The target was a Fido domain-containing protein from Actinomycetes, with the sequence: MLAGNTPVLVHNTGPACGLGGFKAGVTPDEITGINRGFGGETLLSGSPENTMINASRYNSFWDKSAVVIRDIAGSHMFNNGNKRTAQAVVEQLMERNGVTSGPTSQDLRSVIDRVGKGQLHSIDDISSALRGY

The starting design was an 87-residue minibinder with the sequence: MTKEEFLEKAEKLFEDEAKELRAYVRKKKGKYSKEAEREMKASRKAYRREGHKLFRQTGGNLEEEFDRIMKRALREFLAIIEKFKRR

This is the structural model for those sequences.
Amino acid sequence: MLAGNTPVLVHNTGPACGLGGFKAGVTPDEITGINRGFGGETLLSGSPENTMINASRYNSFWDKSAVVIRDIAGSHMFNNGNKRTAQAVVEQLMERNGVTSGPTSQDLRSVIDRVGKGQLHSIDDISSALRGY
Amino acid sequence: MTKEEFLEKAEKLFEDEAKELRAYVRKKKGKYSKEAEREMKASRKAYRREGHKLFRQTGGNLEEEFDRIMKRALREFLAIIEKFKRR
């Protein structure tokens, strides 16, 4: 039924549907798998599941994405690969949700670097940076 | 919050920002310094956060209006900074 609306997106029937309040989310297992690919092994702070809960408290795609970046890169969720994990997750969210108007990969990396360095803290500031204002 | 209420409050907020920034430049007699720019950027950041607070009061509605106003505010800020640097 809903496959005709967005045939390349599985936002209504997939295991990631609605996670974090995204139409097409990313599962905690996917986040952990992405991080393992970047050399991560263990959680240091928070969890992918808690990040999805935190993201669900915001209404806009960019506020939710800011939560993902803050929780993974800002809070150093994993023992390794946090910046690359955060970038890959947000890029996958952009792709899965059909977001074509947003930061380039280079701009996204720049925002994530600033968050990891403690130069951006709040959801408002991260979201503004992602939106270009 | 209604669309009209949001637009009125958000436009007033950023009109106040521009007025404050221009007054600050006048207080510095137009003499640019990195310290002055840093203070103007801090004020910009505070006003931006107030804009987000207003937007949240819409329940996340009116995103197009929010985006337009915030980008206009940034453009005005950058214009003031550029003029300050050039004299």
């Amino acid at each position: 039924m809903l496959a005709g609306n967005t045939p390349v997106l599985v936002h209504n029937t997939g295991p990631a549907c609605g996670l974090g309040g995204f139409k097409a989310g990313v599962t905690p297992d996917e986040i952990t798998g992405i991080n393992r690919g970047f050399g991560g092994e263990t959680l240091l702070s928070g969890s992918p599941e808690n990040t999805m809960i935190n993201a669900s408290r915001y209404n806009s795609f960019w506020d939710k994405s800011a939560v993902v970046i803050r929780d993974i890169a800002g809070s150093h969720m994993f023992n390794n690969g946090n910046k690359r994990t955060a970038q890959a997750v947000v890029e996958q969210l952009m792709e899965r949700n059909g977001v074509t108007s947003g930061p380039t990969s280079q701009d996204l990396r720049s925002v994530i670097d600033r968050v990891g360095k403690g130069q951006l803290h709040s959801i408002d500031d991260i979201s503004s940076a992602l939106r270009g204002y | 919050m209604t669309k009209e209420e949001f637009l009125e409050k958000a436009e007033k907020l950023f009109e106040d920002e521009a007025k404050e920034l221009r007054a600050y430049v006048r207080k510095k007699k137009g003499k640019y310094s990195k310290e002055a720019e840093r203070e103007m950027k801090a004020s910009r950041k505070a006003y931006r956060r107030e804009g987000h607070k207003l937007f949240r009061q819409t329940g996340g509605n009116l995103e197009e209006e929010f985006d337009r106003i915030m980008k206009r505010a940034l453009r005005e800020f950058l214009a003031i900074i550029e003029k300050f640097k050039r004299r």

The site centred on a target helix bearing Asp124, Asp125, Ser128 and Arg131, together with the terminal Tyr133 and a loop spanning Tyr58 to Ser60. Helix 2 of the binder faced the two aspartates, the loop after it met target Asn59, and helix 3 lay against target Arg131 and Tyr133. All structures and effects on binding described here were computed, and none was measured in a laboratory. Each mutant was built on and compared with the best design at that point, termed the reference.

The first mutation, p.Arg56Ser, replaced a helix 2 arginine that formed a salt bridge with target Asp124. The prediction marked it as a loss for binding. The mutant could not be placed reliably on the target, so its contacts were unknown. Serine is short and uncharged, and presumably could not replace the ion pair.

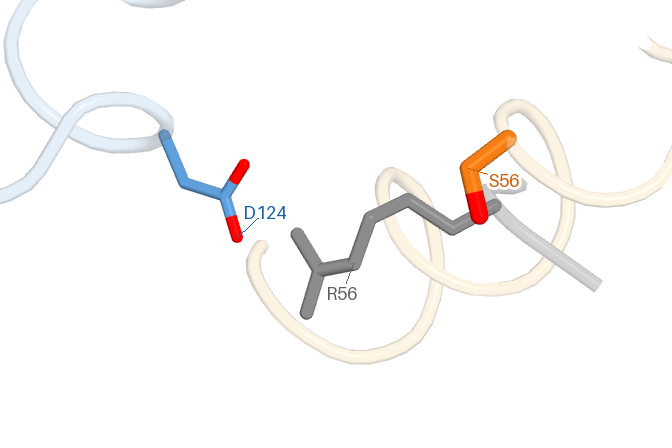
The p.Arg56Ser mutation beside target Asp124, with the old side chain in gray, the new one in orange and the target residue in blue. In every panel, a dashed line is a polar contact in that particular model; the text follows the consensus of the predictions, so the two can differ.

The p.Lys27Arg mutation altered a helix 1 lysine that had no stable contact with the target. The main finding was that it left the predicted interaction about the same, and it was not retained. The arginine made no stable contact either, as was reasonable for a charge-preserving exchange away from the interface.

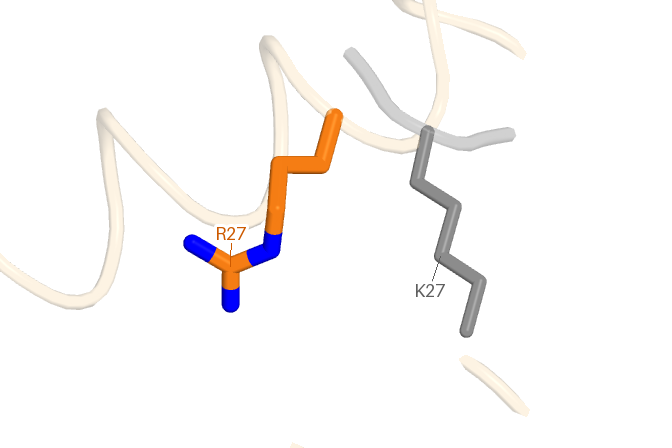
The p.Lys27Arg mutation, with no target residue near enough to be drawn.

In p.His52Asp, the original helix 2 histidine rested against target Asp124 and hydrogen-bonded to its backbone and to target Ser128. With the mutation in place, the binder was predicted to be a looser partner. No dependable binding mode emerged. The aspartate probably gave up the fit of the ring while bringing negative charge to an already acidic patch.

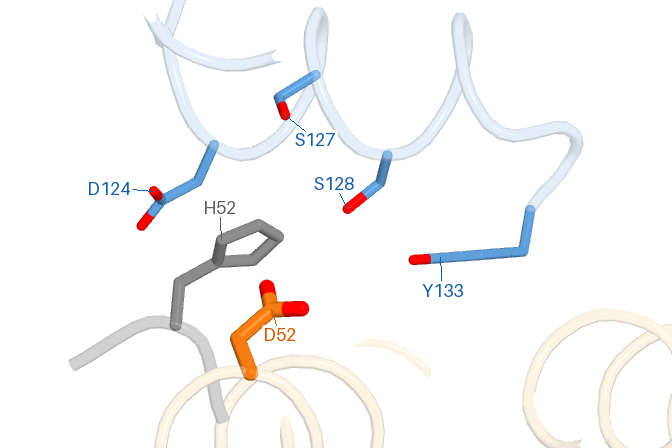
The p.His52Asp mutation with target Asp124, Ser127, Ser128 and Tyr133.

The p.Glu63Tyr mutation replaced a helix 3 glutamate that paired with target Arg131. Its computed consequence was that binding worsened. The arrangement of the complex was uncertain. Loss of the negative charge, difficulty in accommodating an aromatic ring, or both could have been responsible.

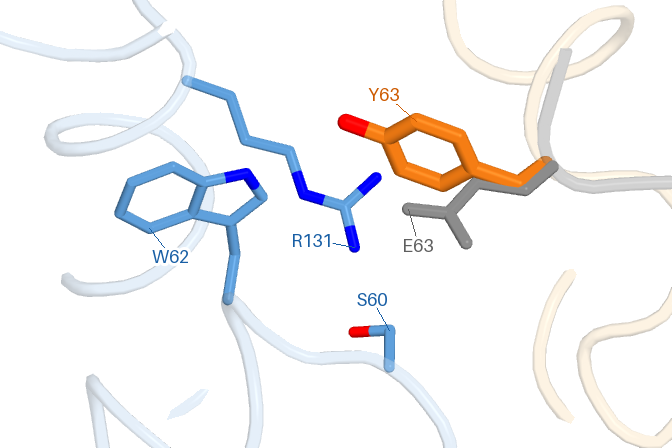
The p.Glu63Tyr mutant laid onto the reference pose, with target Ser60, Trp62 and Arg131.

Further along helix 3, p.Leu74Met changed a leucine that lay against target Tyr133. By the model's reckoning, this mutant was a stronger binder, and it became the reference. Met74 contacted the same tyrosine, and its flexible, unbranched side chain may have fitted the ring more closely. Elsewhere, binder Glu63 lost its salt bridge to target Arg131, and binder Lys71 came near the like charge of that arginine. The Glu63 ion pair therefore appeared dispensable, at least in this background.

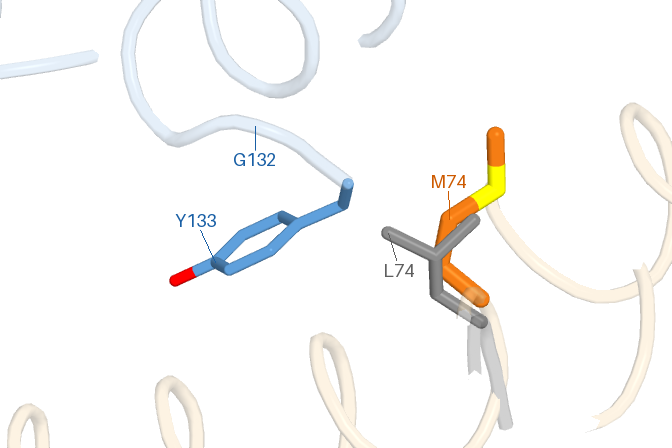
The p.Leu74Met mutation with target Gly132 and Tyr133.

With Met74 carried forward, p.Arg48Met replaced a helix 2 arginine that formed a salt bridge with target Asp125 and leaned on target Ser128 and Tyr133. Per the model, the mutation impaired recognition of the target. No well-defined complex was obtained. Methionine keeps much of the length of arginine, which suggested that the charged, hydrogen-bonding tip was the important part.

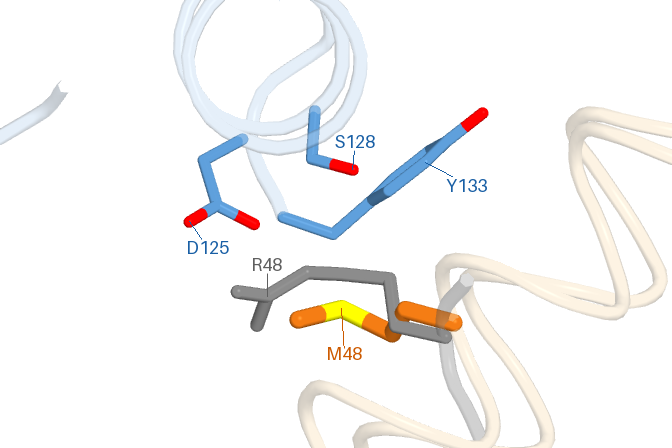
The p.Arg48Met mutation with target Asp125, Ser128 and Tyr133.

The next mutant combined p.Arg44Glu and p.Arg56Val in helix 2. In the reference, Arg44 only grazed target Tyr133, whereas Arg56 lay against target Tyr58 and paired with target Asp63 and Asp124. The prediction marked the combination as a heavy loss for binding, and gave no trustworthy placement. Removing two positive charges and adding a negative one probably made the helix a poorer match for the acidic surface, although the two effects could not be separated.

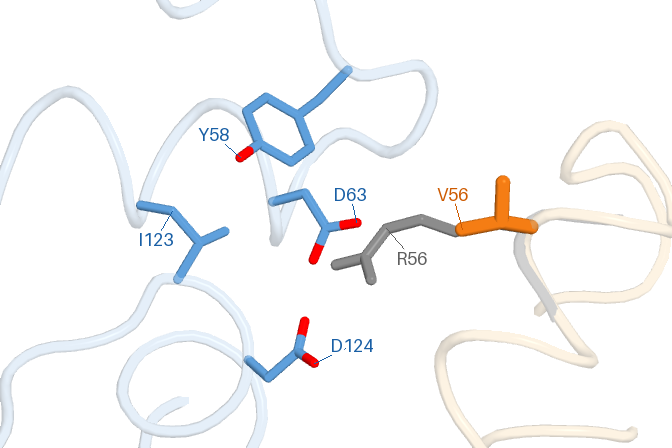
The p.Arg56Val mutation, with the mutant laid onto the reference pose beside target Tyr58, Asp63, Ile123 and Asp124.

The p.Phe55Leu mutation changed a helix 2 phenylalanine that sat against target Ser60. The key result was that it greatly weakened the predicted interaction. The position of the binder was unresolved, and the contact with serine hardly explained so large an effect. The ring may also have supported the binder's own structure in a way that the smaller leucine could not.

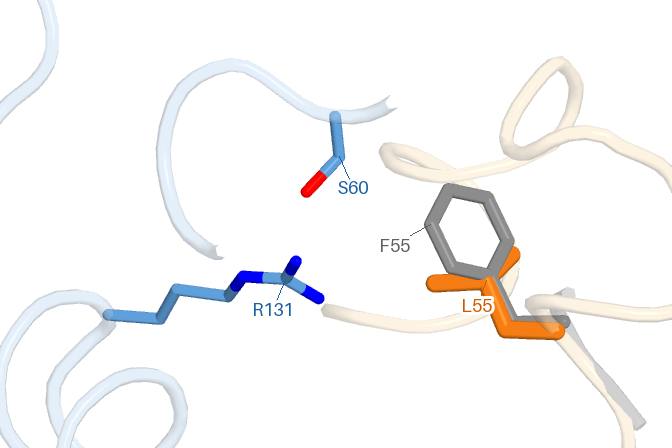
The p.Phe55Leu mutation with target Ser60 and Arg131.

The mutations p.His52Gln and p.Lys71Glu were made together. Binder His52 hydrogen-bonded to the target at Ser128 and the Asp124 backbone, while Lys71, in helix 3, contacted target Tyr133 close to the positive charge of target Arg131. Once both were introduced, the binder was expected to be a far looser partner. No reliable contacts could be assigned. Any attraction between Glu71 and target Arg131 was apparently outweighed, perhaps by loss of the histidine ring or of the lysine's packing.

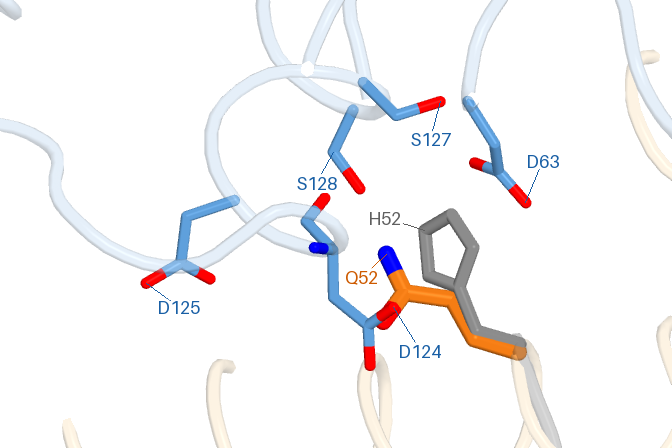
The p.His52Gln mutation, with the mutant superimposed on the reference pose beside target Asp63, Asp124, Asp125, Ser127 and Ser128.

Another double mutant carried p.Arg56Leu and p.Gly59Gln. Binder Arg56 engaged target Tyr58, Asp63 and Asp124, and Gly59, in the binder loop, made a backbone hydrogen bond to target Asn59. The computed consequence was that binding worsened sharply, with no settled orientation on the target. Leucine cannot form salt bridges, and glutamine may have disfavored a loop shape open to glycine. Either change could have accounted for the result.

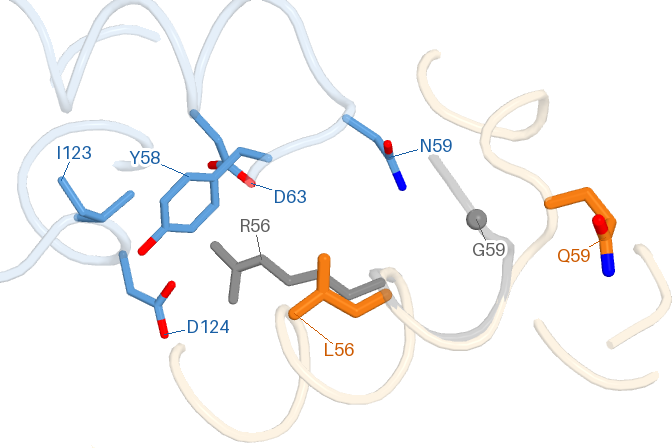
The p.Arg56Leu and p.Gly59Gln mutant laid onto the reference pose, with target Tyr58, Asn59, Asp63, Ile123 and Asp124.

The p.Met70Tyr mutation replaced a helix 3 methionine that nestled against target Tyr133. By the model's reckoning, this mutant bound far more weakly than the reference. Its binding mode was indeterminate. A rigid ring was probably unable to follow the surface of the target tyrosine as methionine had.

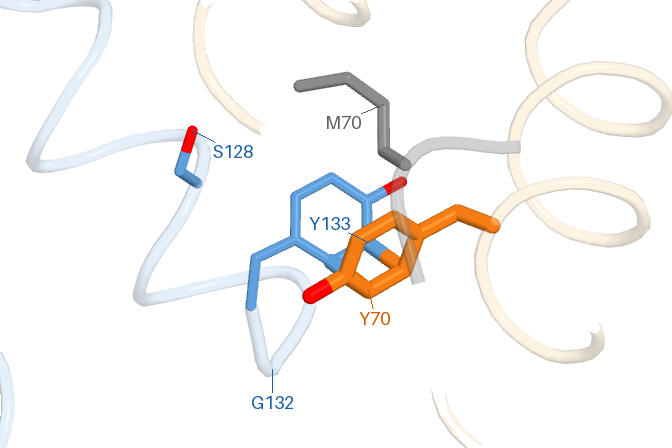
The p.Met70Tyr mutation with target Ser128, Gly132 and Tyr133.

At the same position, p.Met70Trp put tryptophan in place of the methionine contacting target Tyr133. Per the model, it severely impaired recognition, and again no credible complex was found. The two aromatic substitutions together suggested that the shape of this side chain mattered more than added hydrophobic surface.

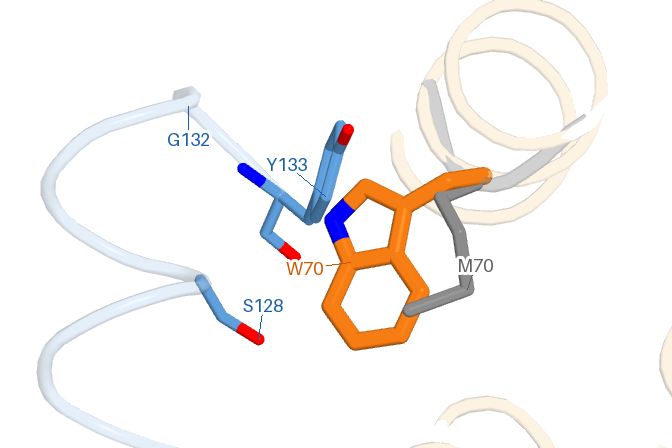
The p.Met70Trp mutant superimposed on the reference pose, with target Ser128, Gly132 and Tyr133.

The p.Lys71Arg mutation exchanged the lysine that lay on target Tyr133 near the like charge of target Arg131. The prediction marked it as a gain for binding, and it joined Met74 in the reference. Arg71 kept the tyrosine contact and added a hydrogen bond to the backbone of target Arg131. Its longer reach and additional donors probably turned an awkward proximity into a useful polar contact. Binder Glu63 also regained its salt bridge to target Arg131, although binder Arg56 lost its pairing with target Asp63 and binder Phe66 lost contact with target Tyr133.

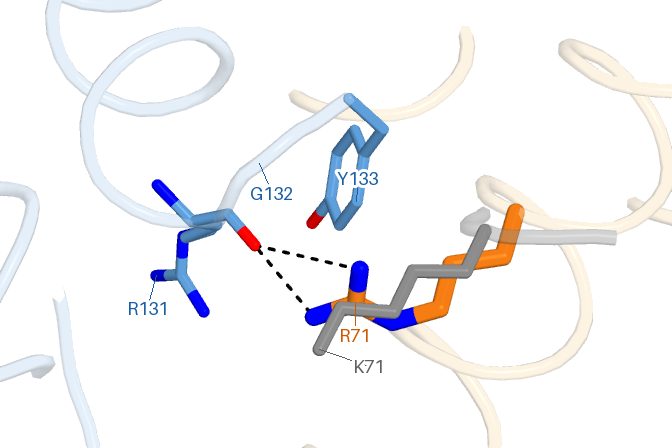
The p.Lys71Arg mutation with target Arg131, Gly132 and Tyr133.

The mutations p.Lys34Glu and p.Ser43Lys changed two helix 2 residues, neither of which had a persistent target contact. The central finding was that the pair strengthened the predicted interaction, and both were carried forward. Neither new side chain engaged the target steadily. Binder Arg44 gained a hydrogen bond to the backbone of target Tyr133, while binder Arg48 ceased to pack against that residue. These shifts did not clearly explain the gain. An indirect effect on the helix was possible, but could not be assigned to either mutation alone.

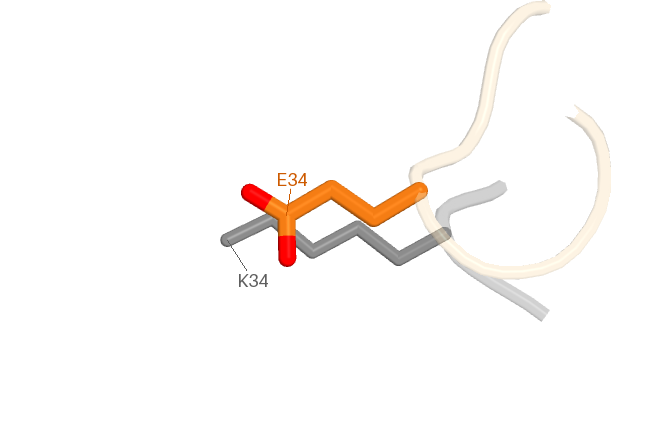
The p.Lys34Glu mutation, with no target residue close enough to be shown.

In the binder loop, p.Gly60Tyr replaced a glycine that only brushed target Asn59. With tyrosine installed, the binder was predicted to be a much looser partner. Tyr60 lay against target Asn59 and Ser60 and hydrogen-bonded to target Asp63. However, the binder lost the Gly59 hydrogen bond to target Asn59, the packing of Phe55 against target Ser60 and that of Asp67 against target Tyr133. The ring seemed to have won its own contacts by disturbing the wider interface.

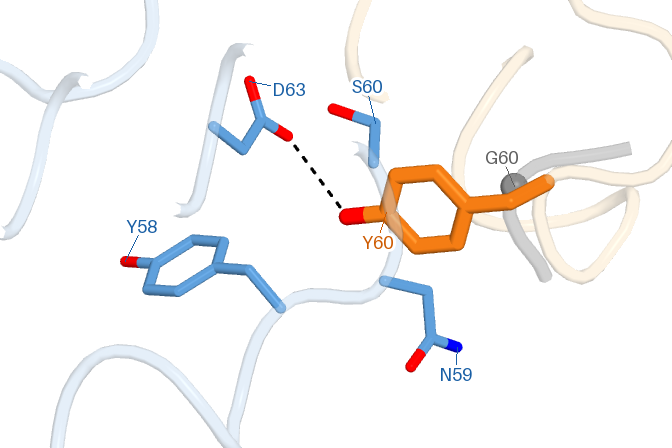
The p.Gly60Tyr mutation with target Tyr58, Asn59, Ser60 and Asp63.

The p.Arg56Lys and p.Met70Leu mutations were introduced as a pair. Binder Arg56 contacted target Tyr58 and formed a salt bridge with target Asp124, and binder Met70 rested on target Tyr133. In the computation, binding worsened greatly, and the mutant could not be positioned with confidence. Both exchanges were conservative, so retaining charge or hydrophobicity was apparently insufficient at one or both positions.

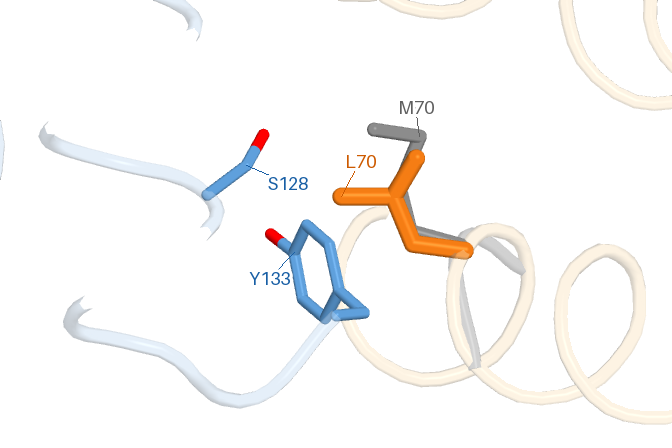
The p.Met70Leu mutation, with the mutant laid onto the reference pose beside target Ser128 and Tyr133.

The p.Arg48Leu mutation replaced an arginine that paired with target Asp125, lay against target Ser128 and hydrogen-bonded to the backbone of target Tyr133. By the model's reckoning, the mutant was a far weaker binder than the reference. Leu48 made only glancing contact with target Ser128 and Tyr133. Binder Phe55 parted from target Ser60, and binder Asp67 lost its salt bridge to target Arg131 and its packing against Tyr133. New contacts of binder Arg56 with target Asp63 and binder Phe66 with target Arg131 did not compensate. As with methionine, a nonpolar side chain probably could not replace the polar interactions of Arg48.

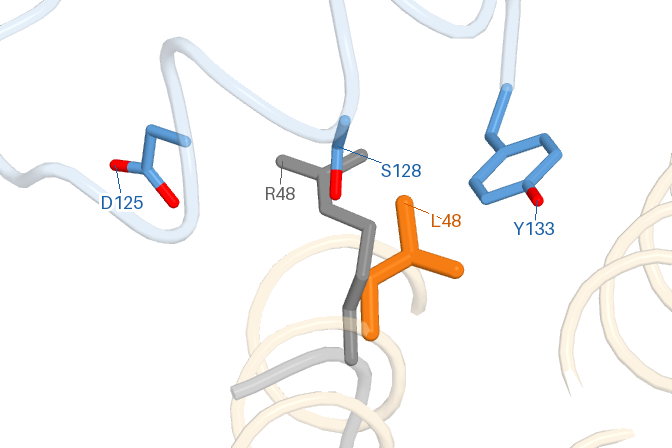
The p.Arg48Leu mutation with target Asp125, Ser128 and Tyr133.

The best design overall carried p.Lys34Glu, p.Ser43Lys, p.Lys71Arg and p.Leu74Met. It was predicted to bind far better than the starting design, and its interface was modelled with confidence. Its sequence was: MTKEEFLEKAEKLFEDEAKELRAYVRKKKGKYSEEAEREMKAKRKAYRREGHKLFRQTGGNLEEEFDRIMRRAMREFLAIIEKFKRR

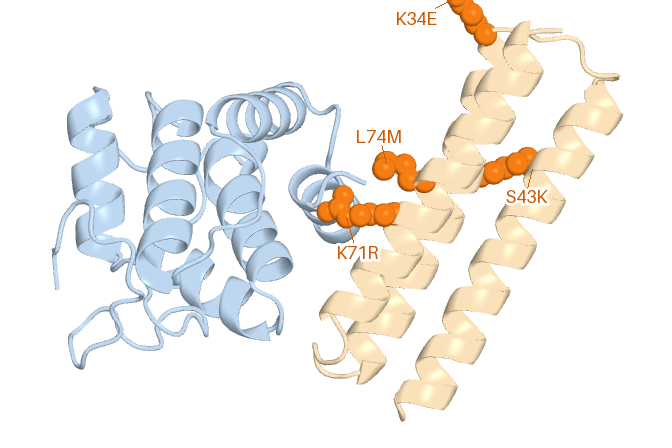
The whole final complex, with the target in pale blue, the binder in pale orange and the side chains that differ from the start as orange spheres.

Taken together, the predictions favored a positively charged helix 2 opposite the target's aspartates. Binder Arg48 and Arg49 paired with target Asp125, Arg56 paired with target Asp124, and His52 hydrogen-bonded to target Ser128 and the Asp124 backbone. Single mutations supported keeping arginine at binder positions 48 and 56 and histidine at 52, whereas Arg49 was not varied. Beside the target's Asn59 and Ser60, the predictions favored an aromatic Phe55 and a compact binder loop, with glycine at 60 and the backbone hydrogen bond of Gly59 intact.

On helix 3, the preferred side chains were flexible methionines at 70 and 74 against target Tyr133, and an arginine at 71 that reached the backbone of target Arg131. Binder Glu63 and Asp67 supplied the matching negative charge for that target arginine. The predictions argued against acidic or nonpolar replacements facing the target's aspartates, against aromatic bulk at binder positions 60, 63 and 70, and against assuming that a conservative exchange at the interface would be harmless.